The target was ribose-5-phosphate isomerase from Alphaproteobacteria, an enzyme that interconverts ribose 5-phosphate and ribulose 5-phosphate. The site was a mostly helical surface, where a hydrophobic patch was bordered by charged side chains, many of them acidic.

Target sequence: MNKNVSKIYIASDHRGVGLKLYLIEMLAADGYQVVNLGTDDPNTPVDFPDVAANVANAMENDKKSRGILICGTGAGIMIAANRYRHIRASRCERPEQARDDRFHDDINVLALAADDIDIEMAFVVAQTFLESPFDDCERRVRRIQKMS

The starting design, an 81-residue minibinder: FEKFDRKRERLRRLYQRIVAAGPDSPETKEAAKLLAAYLRAYRDAELSGSEEDAAALRRANRIVRRASRRLLREARRRARL

Computed backbone of the complex, before any changes:
Amino acid sequence: MNKNVSKIYIASDHRGVGLKLYLIEMLAADGYQVVNLGTDDPNTPVDFPDVAANVANAMENDKKSRGILICGTGAGIMIAANRYRHIRASRCERPEQARDDRFHDDINVLALAADDIDIEMAFVVAQTFLESPFDDCERRVRRIQKMS
Amino acid sequence: FEKFDRKRERLRRLYQRIVAAGPDSPETKEAAKLLAAYLRAYRDAELSGSEEDAAALRRANRIVRRASRRLLREARRRARL
């Protein structure tokens, strides 16, 4: 468990409800404070841009918070989240991807593909995302500032 | 690789049975902690590729499997009350 993470905001569209609920339970057991921002009914379709907005808005004033966004493929919700200048979202399927995107790009939102990722692998990817450091050297900080 | 997949599946089925017996039970909460610790050991071995982490993963598997079987029995006993 990474004590430098203040909160985890987690949300999904209707296709991601099962994975979201699993991750909430497992991350809470791992010691994280997890805030569920919906949706909770897998039978009522919701639009992934609204889901991404809820998490982005919750994270706006807390640089130590992290987001987890789940939809079917992960791509749309990642694209939507990246419209917010304070968000750096990446869709990861493997732990090394999450490690590398943290290290190089200081991602603060993980996107997951409910249709594709095994639920235990999703938790491993989430753990890696939460616990991997950013390499805050001058060039990386400068590049991130240009996107902020 | 194939060996991890079989062990992971066994642990997943044990966890799911515990949840089915009592979704909000103390046994389910404890099982989640054990599975999280096991999956952390899996992550460490995957990222490092070292024999040291592979050995730690094998130990973690034995611990979580044994404890999860006990927790399943306890969860089923509670559910019968």
């Amino acid at each position: 468990m990474n004590k430098n993470v203040s909160k985890i905001y987690i949300a999904s569209d209707h296709r991601g409800v099962g994975l979201k609920l699993y991750l909430i339970e497992m991350l809470a057991a791992d010691g994280y404070q997890v805030v569920n921002l919906g949706t909770d009914d897998p039978n009522t379709p919701v639009d992934f841009p609204d889901v991404a907005a809820n998490v982005a808005n919750a994270m706006e004033n807390d640089k130590k918070s992290r987001g987890i966004l789940i939809c079917g493929t992960g791509a749309g919700i990642m694209i939507a989240a990246n419209r917010y200048r304070h968000i750096r979202a990446s869709r990861c399927e493997r732990p090394e991807q999450a490690r590398d995107d943290r290290f190089h790009d200081d991602i603060n939102v993980l996107a997951l593909a409910a249709d594709d990722i095994d639920i235990e692998m999703a938790f491993v990817v989430a753990q890696t995302f939460l616990e991997s450091p950013f390499d805050d050297c001058e060039r990386r900080v400068r590049r991130i500032q240009k996107m902020s | 690789f194939e060996k991890f997949d079989r062990k992971r599946e066994r642990l997943r089925r044990l966890y799911q049975r515990i949840v089915a017996a009592g979704p909000d039970s103390p046994e389910t909460k404890e099982a989640a902690k054990l599975l999280a610790a096991y999956l952390r050991a899996y992550r460490d071995a995957e990222l490092s590729g070292s024999e040291e982490d592979a050995a730690a993963l094998r130990r973690a598997n034995r611990i979580v499997r044994r404890a999860s079987r006990r927790l399943l029995r306890e969860a089923r006993r509670r559910a019968r009350l």

All structures and outcomes here came from computed predictions, not from measurements of binding. The binder laid its second helix across the site, with its first helix alongside. Each mutant was compared with the parent sequence, meaning the best design up to that point. Substitutions always refer to the binder.

The first mutant, R8->K with R43->K, was predicted to impair binding severely. In helix 1, R8 had formed salt bridges with target D118 and E120. In helix 2, R43 had lain against target V124, Q127 and T128, hydrogen-bonded to the Q127 backbone and paired with E131. The mutant had no reliable bound arrangement. Lysine keeps the charge, so arginine's reach or broad guanidinium group probably mattered at one or both positions.

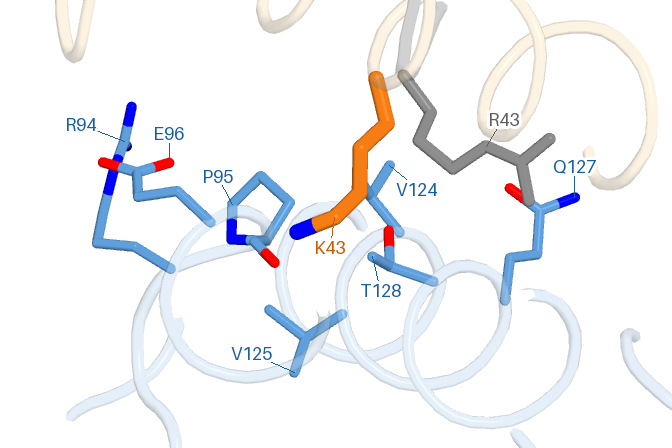
R43->K overlaid on the parent pose near target V124, Q127 and T128, with the old side chain gray, the new one orange and target residues blue. Only one of the repeated predictions is pictured each time, with dashes for its possible hydrogen bonds; only those that persist from model to model count as bonds in the text.

Combining L39->D with R40->E was also predicted to impair binding greatly. On helix 2, L39 had nestled against target E120, F123 and V124, while R40 paired with target D30 and E131. The mutant could not be placed with confidence, plausibly because it brought negative charge to both a greasy patch and its acidic rim.

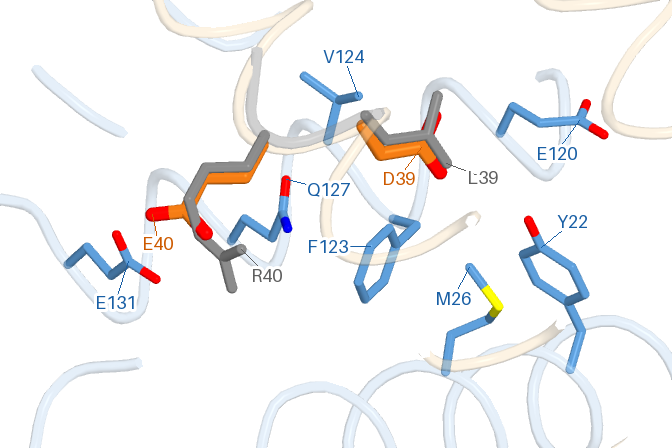
L39->D and R40->E overlaid on the parent pose near target E120, F123, V124 and E131.

On its own, K33->Y sharply impaired predicted binding. This helix 2 lysine had rested against target A29, and no dependable complex emerged with tyrosine. That modest contact does not explain so large an effect.

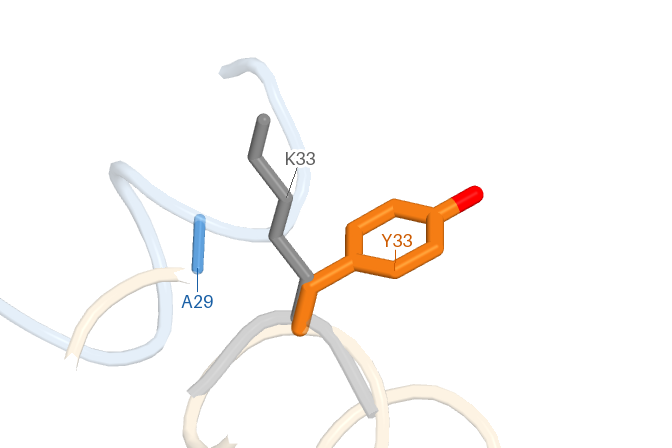
K33->Y overlaid on the parent pose beside target A29.

For F1->M with Y15->F, the prediction was much weaker binding. Binder F1 sat in a loop without lasting target contact, whereas Y15 in helix 1 touched target Y22 and hydrogen-bonded to E25. Losing that hydroxyl is a possible cause, but the mutant's placement was uncertain and neither substitution was tested alone.

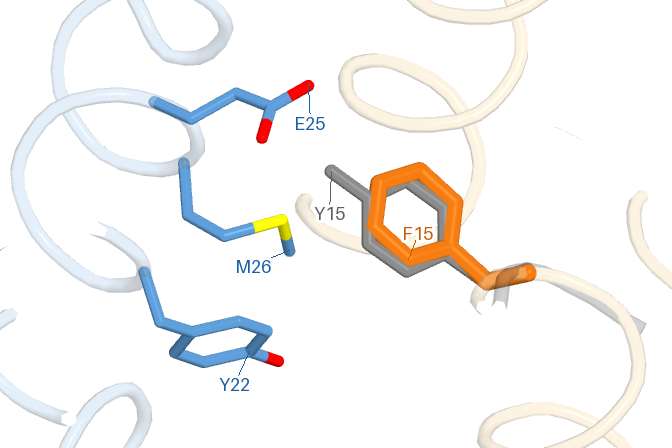
Y15->F overlaid on the parent pose near target Y22, E25 and M26.

T28->Y together with A32->V was predicted to impair binding heavily. Both small helix 2 residues had only grazed the target, T28 at E25 and A32 at E25, M26 and A29. Larger side chains may not have fitted, though there was no trustworthy pose to confirm it.

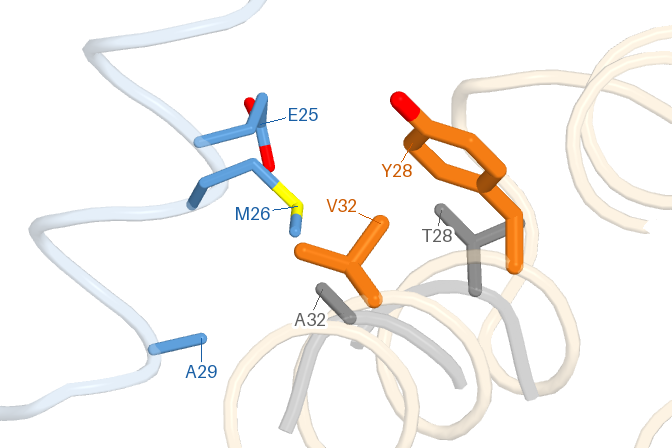
A32->V and T28->Y near target E25, M26 and A29.

Tested alone, R40->E strongly impaired predicted binding and left no convincing complex. Arginine's salt bridges to target D30 and E131 presumably gave way to repulsion. Since this reversal was damaging by itself, the earlier double mutant said little about L39->D.

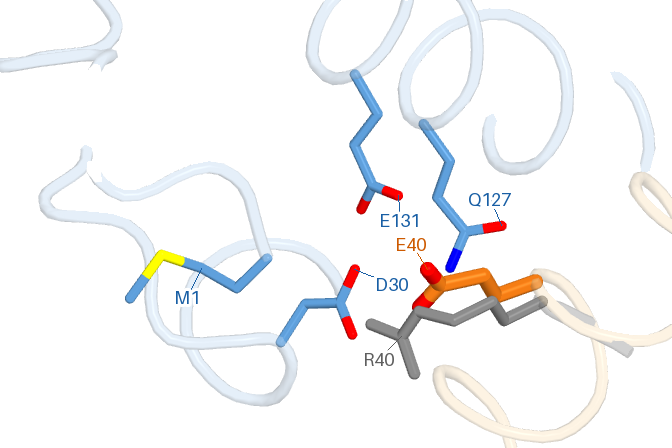
R40->E overlaid on the parent pose near target D30, Q127 and E131.

Pairing T28->Y with R43->A was predicted to impair binding drastically. Alanine could neither span target V124, Q127 and T128 as arginine had, nor pair with E131. However, the binding mode was unresolved, and the tyrosine may have shared the blame.

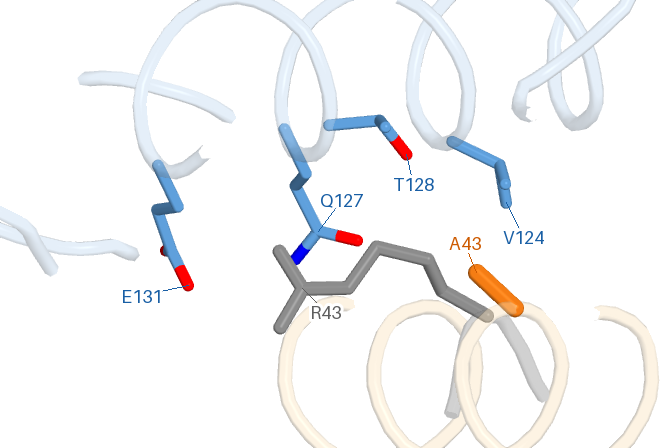
R43->A overlaid on the parent pose near target V124, Q127, T128 and E131.

The single substitution Y42->F caused a steep fall in predicted binding. Y42 in helix 2 had leaned on target M121 and V124, and the mutant found no credible pose despite keeping the ring. The hydroxyl seemed to matter, but the contacts did not show why.

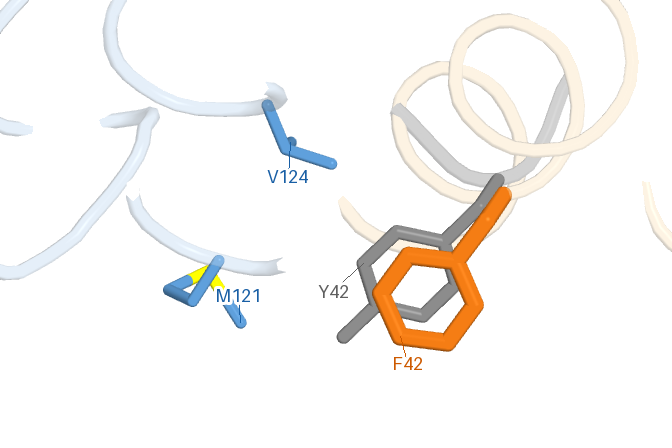
Y42->F beside target M121 and V124.

A mutant carrying K7->D and R12->N in helix 1 was predicted to bind far more weakly. K7 had no consistent target partner, while R12 lay against target E120 and formed a salt bridge with it. No clear complex was obtained. Losing that pairing, and making the helix less positive near an acidic surface, could both have contributed.

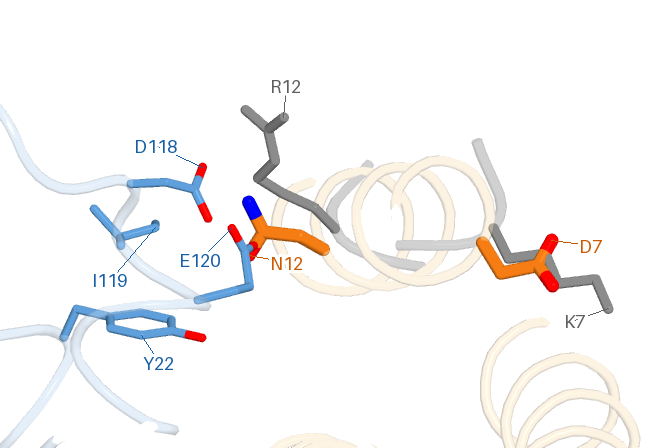
R12->N and K7->D overlaid on the parent pose near target Y22, D118, I119 and E120.

E46->Y was predicted to improve binding greatly, and this mutant became the parent sequence. The helix 2 glutamate had paired with target R94 but sat close to the like-charged E96. Tyrosine hydrogen-bonded to both and rested on target P95, so it probably relieved repulsion while adding packing. Elsewhere, binder A36 gained contact with target D30, while binder R12 lost its salt bridge to target E120 and binder Y15 its packing against target Y22.

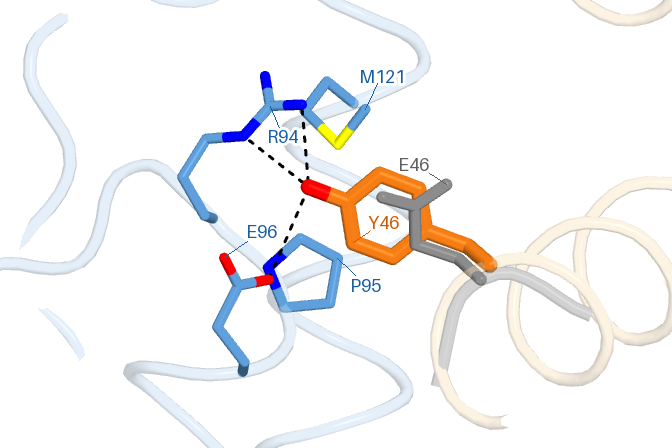
E46->Y among target R94, P95, E96 and M121.

On this new background, K33->W with R43->S severely impaired predicted binding, leaving the binder without a well-defined position. Serine was too short to reproduce arginine's contacts from target V124 to E131, and tryptophan put a bulky ring where lysine had met target A29. Either could have been responsible.

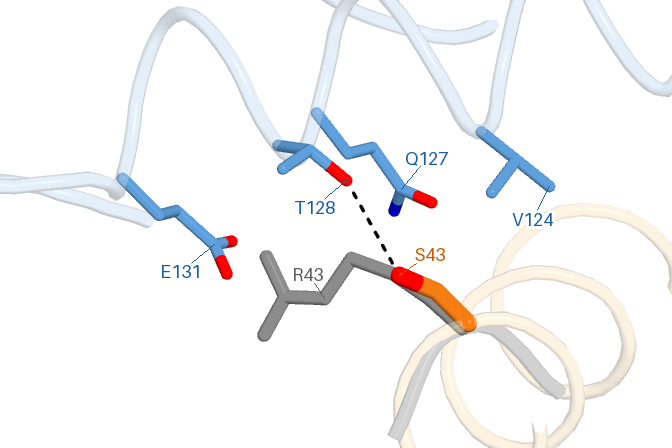
R43->S near target V124, Q127, T128 and E131.

R12->L plus A36->N was predicted to impair binding by a wide margin. Leucine kept arginine's contact with target E120 and added I119. In helix 2, A36 had fitted against target D30 and F123, with a backbone hydrogen bond to Q127. Asparagine kept the packing, added target A29 and bonded to the M26 backbone instead, while binder K33 lost touch with A29. Crowding at position 36 is one possible reading, and the new contacts were no guarantee of a better interface.

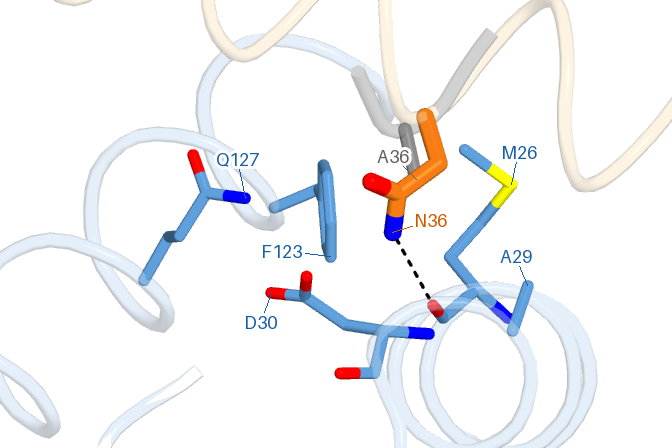
A36->N among target M26, A29, D30, F123 and Q127.

With R43->P and L47->R, predicted binding was badly impaired and no reliable pose remained. Proline removed arginine's salt bridge to target E131 and probably distorted helix 2. Further along that helix, L47 had covered target P95 and E96, but the effect of replacing it could not be separated.

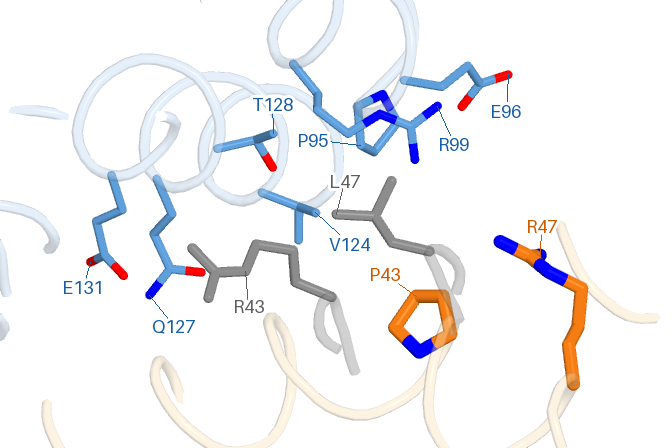
R43->P and L47->R overlaid on the parent pose near target P95, E96, R99, V124 and E131.

The combination of R12->K and Y46->F left predicted binding essentially unchanged, so the parent sequence stayed. Lysine still touched target E120 and gained a salt bridge to D118. Phenylalanine lost tyrosine's hydrogen bonds but lay against target R94 and P95. The ring may therefore have supplied much of the benefit at position 46, unless the lysine masked a loss.

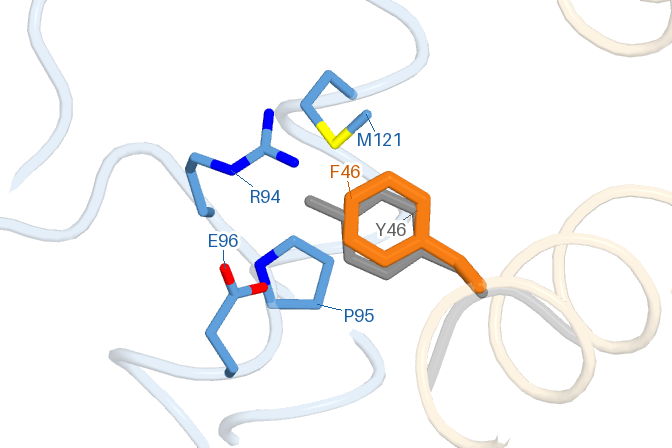
Y46->F among target R94, P95, E96 and M121.

Y46->H alone was predicted to impair binding. Like tyrosine, histidine hydrogen-bonded to target R94 and E96 and touched P95, although binder R43 lost its packing against target Q127. Read alongside the phenylalanine mutant, this suggested that a larger, more hydrophobic ring counted for more than those hydrogen bonds.

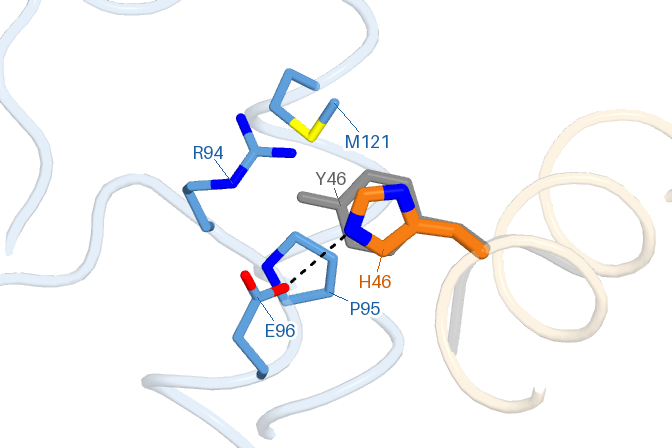
Y46->H among target R94, P95, E96 and M121.

Together, E9->H and L35->H were predicted to improve binding, and both entered the parent sequence. In helix 1, E9 had made no stable contact, and histidine only brushed target D118. In helix 2, leucine's packing against target M26 dwindled to a glancing touch. These contacts do not account for the gain, though removing a negative charge near an acidic patch may have helped.

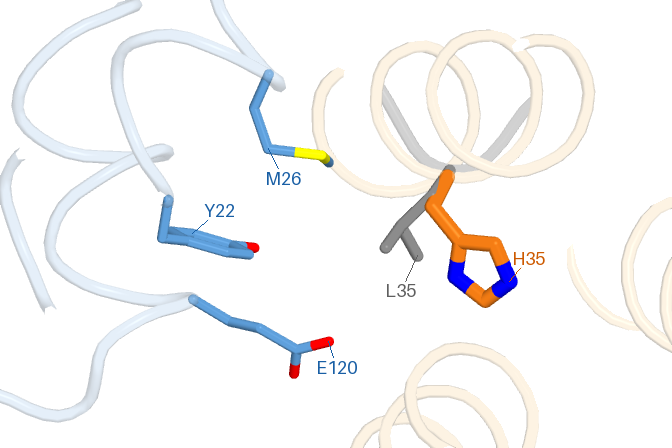
L35->H near target Y22, M26 and E120.

R12->H with Y38->R improved predicted binding further, and both were kept. In this parent sequence, R12 had paired with target D118 and touched E120. Histidine instead settled against target Y22, I119 and E120, hydrogen-bonding to the last. In helix 2, Y38 had lacked a steady partner, whereas arginine formed a salt bridge with target E120. Binder Y15 also regained its contact with target Y22. Either substitution, or both, could have produced the gain.

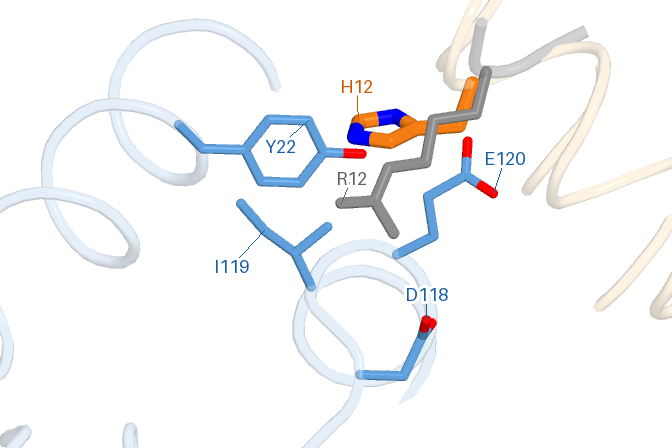
R12->H among target Y22, D118, I119 and E120.

The best design overall carried E9->H, R12->H, L35->H, Y38->R and E46->Y. It had a confidently modelled interface and was predicted to bind far better than the start.

Final sequence: FEKFDRKRHRLHRLYQRIVAAGPDSPETKEAAKLHAARLRAYRDAYLSGSEEDAAALRRANRIVRRASRRLLREARRRARL

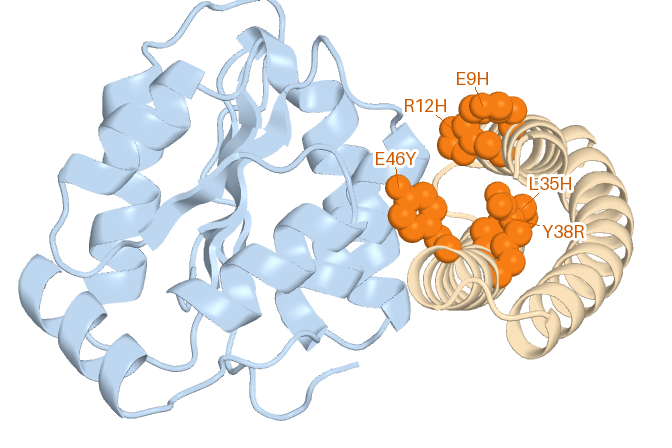
The whole final complex, with the target pale blue, the binder pale orange and side chains that differ from the start as orange spheres.

For this target, the predictions favored a hydrophobic face on helix 2, with a small A36 against target F123, L39 over target F123 and V124, and tyrosine at 42 over target M121 and V124. Around it they favored arginines facing the target's acids: R8 toward D118 and E120, R40 toward D30 and E131, and R43 toward E131. The clearest single gain came from a large aromatic ring at 46, which sat with binder L47 over target P95 and E96. Binder H12 and R38 around target E120 were supported only as a pair, as were the peripheral H9 and H35.

The predictions disfavored acidic side chains at binder positions 40 and 46, histidine in place of Y46, phenylalanine at 42 and tyrosine at 33. With less certainty, because those substitutions came in pairs, they also argued against replacing R43, removing the Y15 hydroxyl or adding bulk at 28, 32 and 36.